# Side-chain replacements in an antibody Fv against a Nitrobacter carrier domain

The target was a carrier domain-containing protein from Nitrobacter.

Target sequence: MKDASKSEVELASLILGYLCEAAPDQAASLTVDAKILDVIDSFSFVEMFGFIEAERGAAIDLSKAGPQDLETVQSFARFLSRI

Starting Fv, numbered sequentially along each chain: VH: QVQLQQSDAELVKPGASVKISCKASGYTFTKYFMHWAKQKPEQGLEWIGYIYIEKDYTKYNEKFKGKATLTADKSSSTAYMQLNSLTSEDSAVYFCKRRPKDHWGQGTTLTVSS VL: DIQMTQSPASLSVSVGETVTITCRASENIYNLLAWYQQKQGKSPQLLVYAASNLADGVPSRFSGSGSGTQYSLKINSLQSEDFGSYYCQHYFMPPYTFGGGTRLEIK

Co-folded model of the target and the binder:
Amino acid sequence: MKDASKSEVELASLILGYLCEAAPDQAASLTVDAKILDVIDSFSFVEMFGFIEAERGAAIDLSKAGPQDLETVQSFARFLSRI
Amino acid sequence: QVQLQQSDAELVKPGASVKISCKASGYTFTKYFMHWAKQKPEQGLEWIGYIYIEKDYTKYNEKFKGKATLTADKSSSTAYMQLNSLTSEDSAVYFCKRRPKDHWGQGTTLTVSS
Amino acid sequence: DIQMTQSPASLSVSVGETVTITCRASENIYNLLAWYQQKQGKSPQLLVYAASNLADGVPSRFSGSGSGTQYSLKINSLQSEDFGSYYCQHYFMPPYTFGGGTRLEIK
């Protein structure tokens, strides 16, 4: 796949899984292009970081993120794959 | 309906440990985070930490590492906070709170008195 | 750790007045700020999240505003049921610190 690493794909699937559980009404329409804060509120978004830390076994350093890194499922997965 | 029922008020001696419970009902316990906060009389709130129930993953305010231990029992849908080596500075009301959809327990008053 | 400085610590005001409570964060929290109301002997209740969104059931006389490091809660036309304590909390990065609180007393 051009531009997507194996780790990035796994992280995107993890993020999509969280979004599907948090917003089941939207689950069938979710893709990696989904804007995260259009799907869930900011509380759910921040708790998603804890969910991902628990699943991957590694802390997330958000100080390294720019705003565009947090915009979509795909951009966030790419960010997490770099750190 | 979502309910978080906390254990009854405790009166304990310095040096003891206490375990405060927070029993959840009305939702899927393992899908949420349980946060804990401390409120001293006439003072503000302090965030203690959270537990992500599904994975038993905890994160603590550094101020409370070594003081508080967060656990959960999935079979009884109950979250726990143990406080060790109690001093009078630990006298407070303690709250559990579900996130992301906020719901607070009623609070548990802890009094540490010699 | 991100510090939250809340002011004022207390206010005594009459029903019908307008009040503003402020919180300053020691660094940018990107509007990830909540306001809570707490009546004496009760659990806190969410009023505002994401700096400006009212929680369900909260009267429109409450409003939140701000960005960056500066945030405010405004209560227009204060009602007798609005007395109690108010707290801000950021939820950007752990620890999720609270402001020191504001006790609002009705004259």

All structures and binding effects were computed rather than measured, and may be mistaken.

1. VH D56G, R99P and K101P together were predicted to be damaging relative to the starting design. VH R99, in CDR-H3, had lain against target F43 and formed a salt bridge with target E47. Proline kept only the F43 contact, and neighbouring VH P100 also lost E47. Positions 56 and 101 had little contact before or after. Withdrawal from E47 may explain the result, although no replacement was isolated.

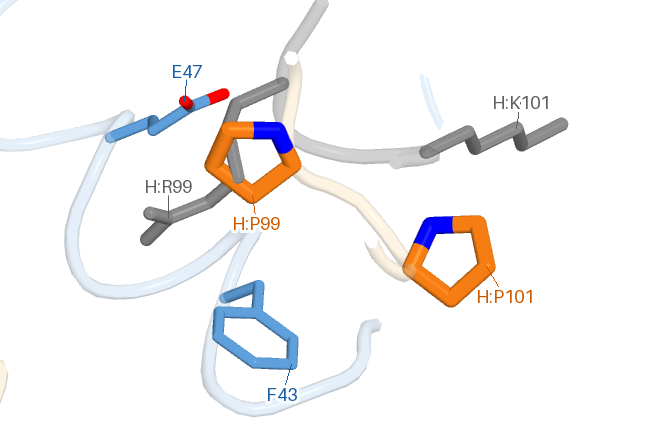
VH R99P and K101P beside target F43 and E47, with old side chains gray, new ones orange and target residues blue. Each close-up shows one of several predicted models, with close polar atoms joined by dashes; some don't hold up in repeat predictions, and the text doesn't count them.

2. Predicted affinity was far lower with VH H35Y, VH D102K and VL Y96P, and no reliable complex emerged. VH H35 had hydrogen-bonded to target E47, while VH D102 and VL Y96 had only grazed target F43 and V46, respectively. Crowding by tyrosine or backbone strain from proline were possible causes.

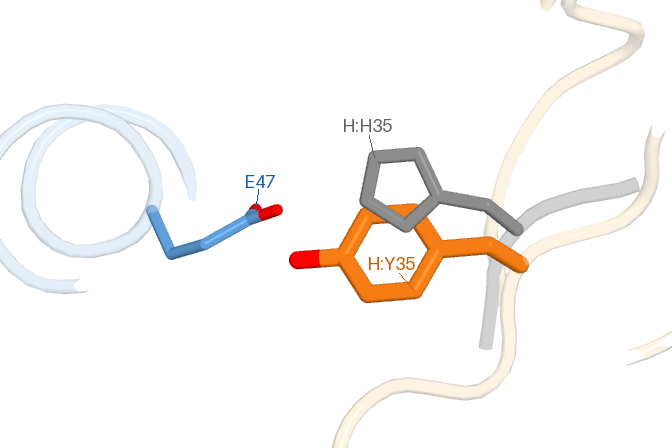
VH H35Y near target E47, overlaid on the earlier design's pose.

3. The combination of VH K55R, Y57F and R99Y was expected to reduce affinity sharply. The original residues had bonded to target E55, E53 and E47, respectively. Arginine preserved the charge at 55, but the other replacements removed a hydroxyl and a positive charge facing this acidic helix. The variant's placement was too uncertain to show which mattered.

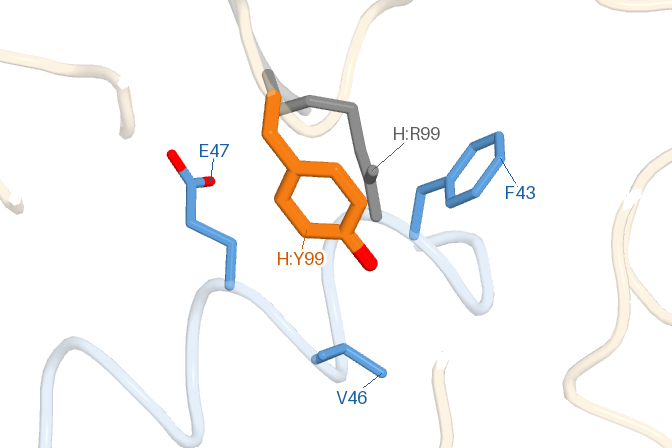
VH R99Y with target F43, V46 and E47.

4. VH K59R with VL Y91N was predicted to be severely damaging. VH K59 had paired with target E53, and VL Y91, in CDR-L3, had covered target S42, F43 and V46 while hydrogen-bonding to S42. Small, polar asparagine probably suited that largely hydrophobic patch poorly, but there was no dependable pose, and the arginine may have contributed.

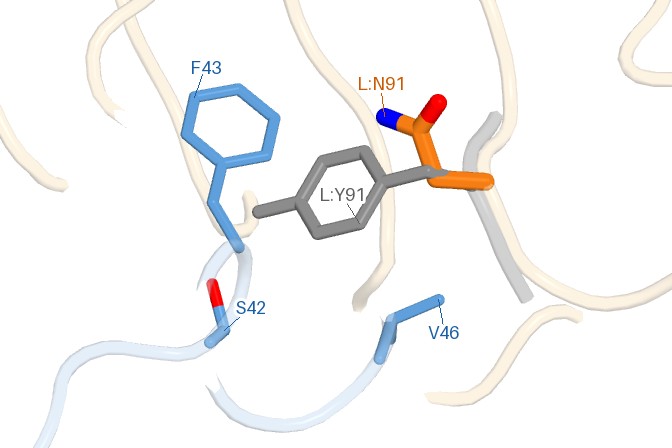
VL Y91N superimposed on the earlier pose, near target S42, F43 and V46.

5. VL L32A alone gave much lower predicted affinity. This CDR-L1 leucine had rested against target V46, and with alanine the Fv could not be placed reliably. The position appeared to need more hydrophobic bulk than a methyl group supplies.

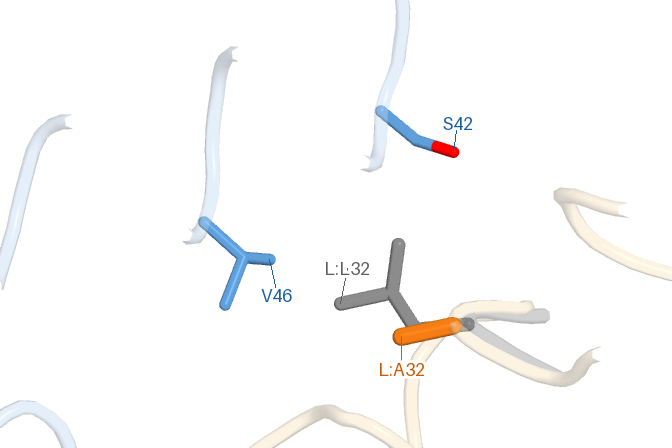
VL L32A beside target S42 and V46, shown on the earlier design's pose.

6. VH Y57H was predicted to be tolerated. Like tyrosine, histidine at this CDR-H2 position hydrogen-bonded to target E53 and lay against E53 and A54. It also reached target G50, while VH F33 lost target F51. Either polar ring seemed adequate, and the running best was unchanged.

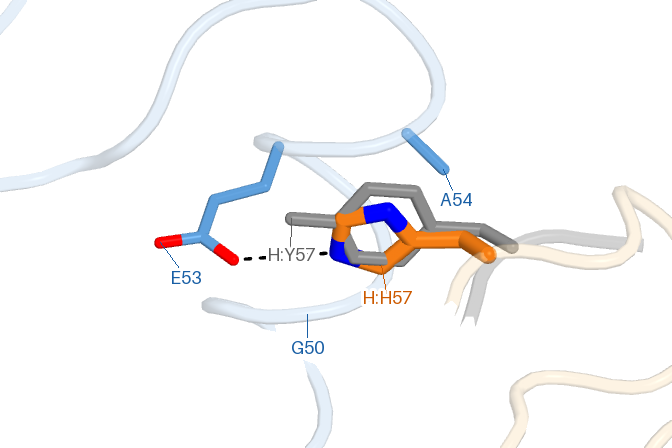
VH Y57H with target G50, E53 and A54.

7. At the same position, VH Y57N was expected to reduce affinity. Asparagine retained target A54 but lost both the hydrogen bond and the packing with E53. Polarity alone seemed insufficient without the reach and flat surface of a ring.

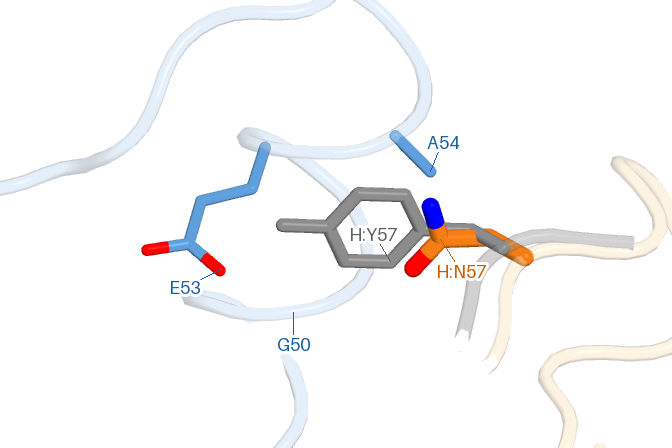
VH Y57N with target G50, E53 and A54.

8. Predicted affinity was lower with VH K31N and R99P. The two replacements removed salt bridges to target E21 and E47, respectively. The new proline touched E47 but not F43, and VH P100 lost target S44 and E47. As in the first variant, proline may have distorted CDR-H3, although its effect was again not isolated.

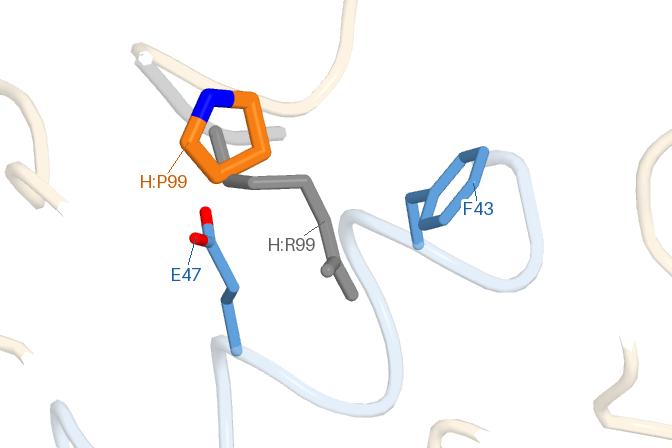
VH R99P near target F43 and E47.

9. VH R99Y on its own was predicted to be damaging. Tyrosine still contacted target F43 and E47 and added a hydrogen bond to the F43 backbone. However, E47 lost both its salt bridge and its hydrogen bond from VH H35. The bulky ring may have left this carboxylate covered without a polar partner.

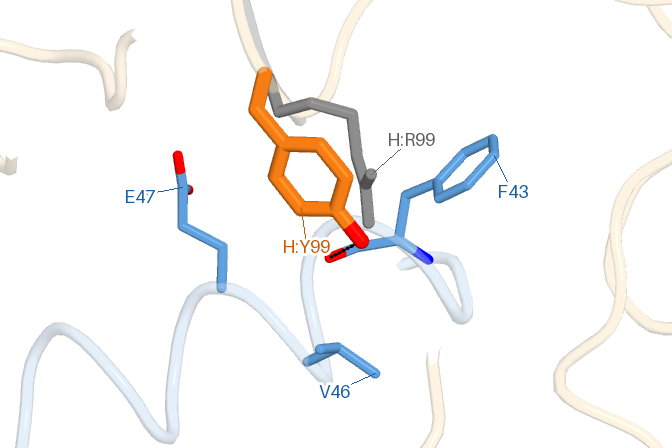
VH R99Y beside target F43, V46 and E47.

10. VH R99G with VL Y91L was predicted to be advantageous, and this variant replaced the starting design as the running best. Leucine covered target S42, F43 and V46, as tyrosine had, without the hydrogen bond. Glycine gave up the E47 salt bridge and made only slight contact. Elsewhere, VH F33 gained a backbone hydrogen bond to target E47, VH H35 reached F43, and VH Y50 reached V46. The VH K31 bridge to target E21 disappeared, as did VH F33 packing with target F51 and VH K55 packing with target A54. Smaller side chains may have let the helix settle differently, but neither replacement could be credited alone.

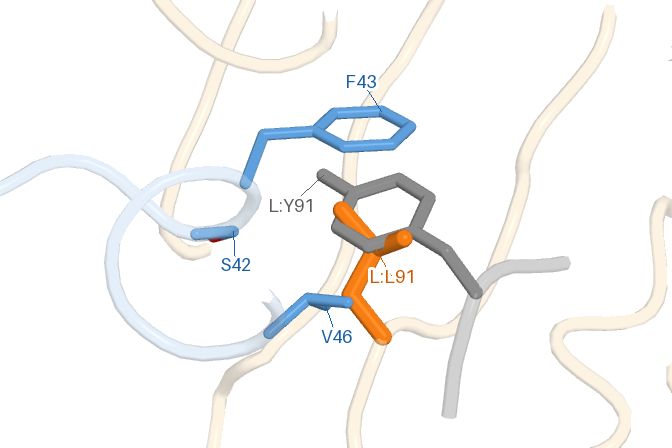
VL Y91L with target S42, F43 and V46.

11. Predicted affinity was essentially unchanged by VH E54R, which was not retained. The CDR-H2 glutamate had made no stable contact, and arginine only brushed target E21. The position was probably too peripheral for charge reversal to matter.

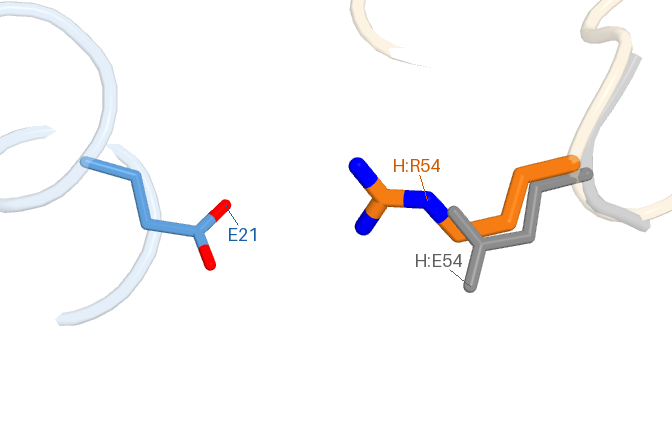
VH E54R near target E21.

12. VH P100K was expected to enhance affinity and was carried into the running best. Proline had touched target F43, S44 and E47. Lysine kept F43 and E47 and added a salt bridge to the latter, apparently supplying both a hydrocarbon stem for the ring and a charge for the carboxylate. VL L46 and Y49 gained contact with F43, and VH Y52 with target G50. In exchange, VH H35 lost F43 and its E47 hydrogen bond, and VH Y50 lost V46.

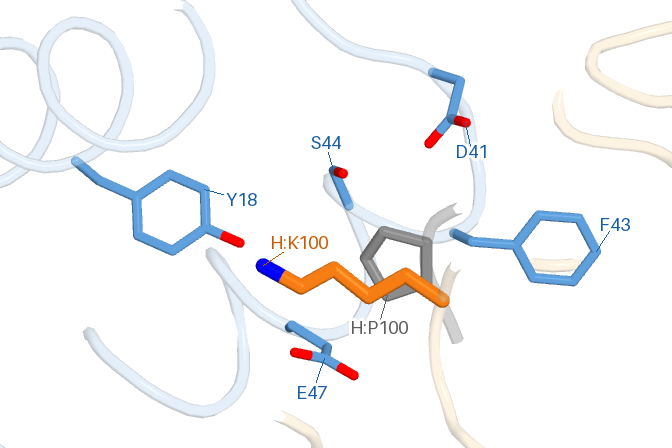
VH P100K among target Y18, D41, F43, S44 and E47.

13. With VH D102V, VL A50S and VL F92W, predicted affinity was higher, and all three entered the running best. Valine contacted target F43, where aspartate had made no lasting contact, and VL A34 also reached that ring. In CDR-L2, serine formed backbone-involving hydrogen bonds with target S42, which alanine had merely grazed. In CDR-L3, tryptophan kept phenylalanine's contacts with target L62 and L70 and extended to F45 and A65. Each change plausibly suited its site, but their contributions were not separated.

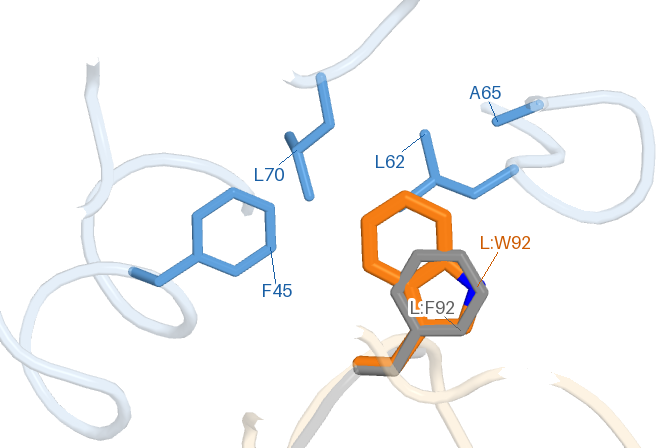
VL F92W with target F45, L62, A65 and L70.

14. VH F33L and VL Y49F together were predicted to be tolerated, leaving the running best in place. The CDR-H1 leucine kept target E47 and exchanged G50 for V46, but the backbone hydrogen bond was lost. The framework phenylalanine lay against target D41 and F43 just as tyrosine had. New contacts from VH K55 to target F51 and VH K100 to target S44 may have offset the losses, which included VH Y52 contact with target A54.

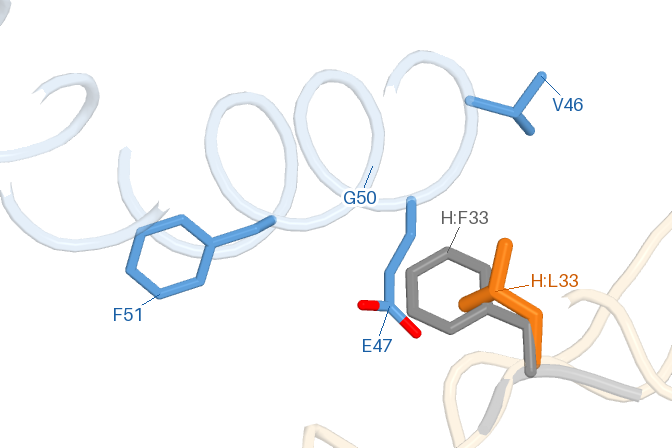
VH F33L near target V46, E47, G50 and F51.

15. VH G99D, VL Y30F and VL Y49F were expected to leave affinity about the same and were not kept. Aspartate touched target F43, and the ring at VL 49 held its contacts. At VL 30, phenylalanine still covered target G66, P67 and L70 but lost the hydrogen bond to the A65 backbone. VH K100 gained target S44, while VL A34 lost F43. Both rings seemed to matter more than their hydroxyls, although compensation was possible.

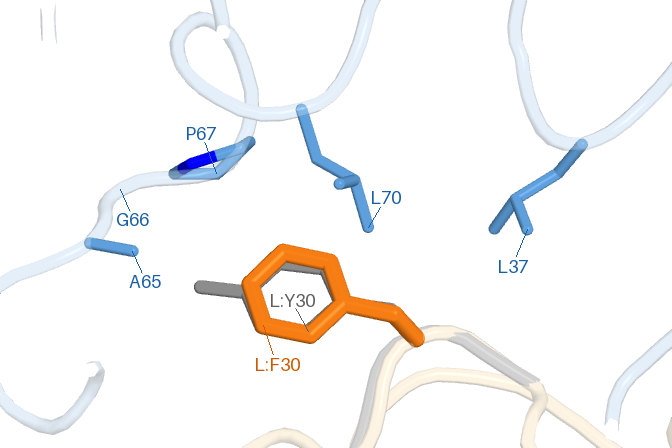
VL Y30F with target L37, A65, G66, P67 and L70.

The best design overall was variant 13, carrying VH R99G, P100K and D102V with VL A50S, Y91L and F92W. Its interface was modelled with confidence, and its predicted affinity was far higher than that of the starting design.

Final sequence: VH: QVQLQQSDAELVKPGASVKISCKASGYTFTKYFMHWAKQKPEQGLEWIGYIYIEKDYTKYNEKFKGKATLTADKSSSTAYMQLNSLTSEDSAVYFCKRGKKVHWGQGTTLTVSS VL: DIQMTQSPASLSVSVGETVTITCRASENIYNLLAWYQQKQGKSPQLLVYSASNLADGVPSRFSGSGSGTQYSLKINSLQSEDFGSYYCQHLWMPPYTFGGGTRLEIK

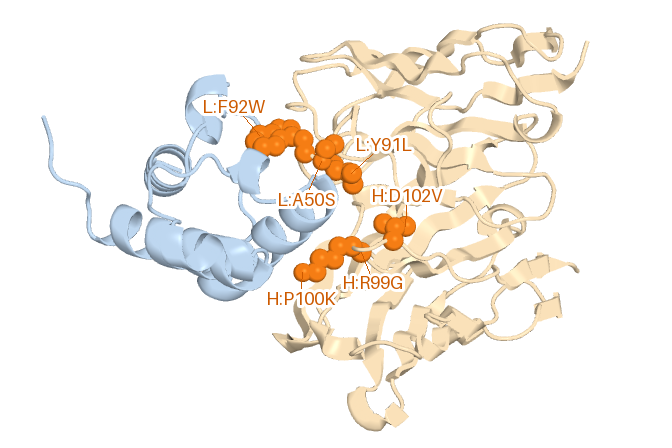
The whole final complex, with the target pale blue, the binder pale orange and side chains differing from the start as orange spheres.

Overall, the predictions favored hydrophobic enclosure of target F43, by VH V102 and VL A34, L46, Y49 and L91, with a small polar residue at VL 50 bonding to target S42. They favored leucine at VL 32, finally against target L37, S42 and F45, and aromatic rings at VL 92 and 30 over the surface formed by target F45, L62, P67 and L70. The acidic helix was suited by lysines at VH 100, 59 and 55, paired with target E47, E53 and E55, and by a polar ring at VH 57. VH 99 accommodated glycine or aspartate in the later designs. The predictions argued against tyrosine there, alanine at VL 32 and asparagine at VH 57, and, on the weaker evidence of combined replacements, against proline at VH 99 and asparagine at VL 91.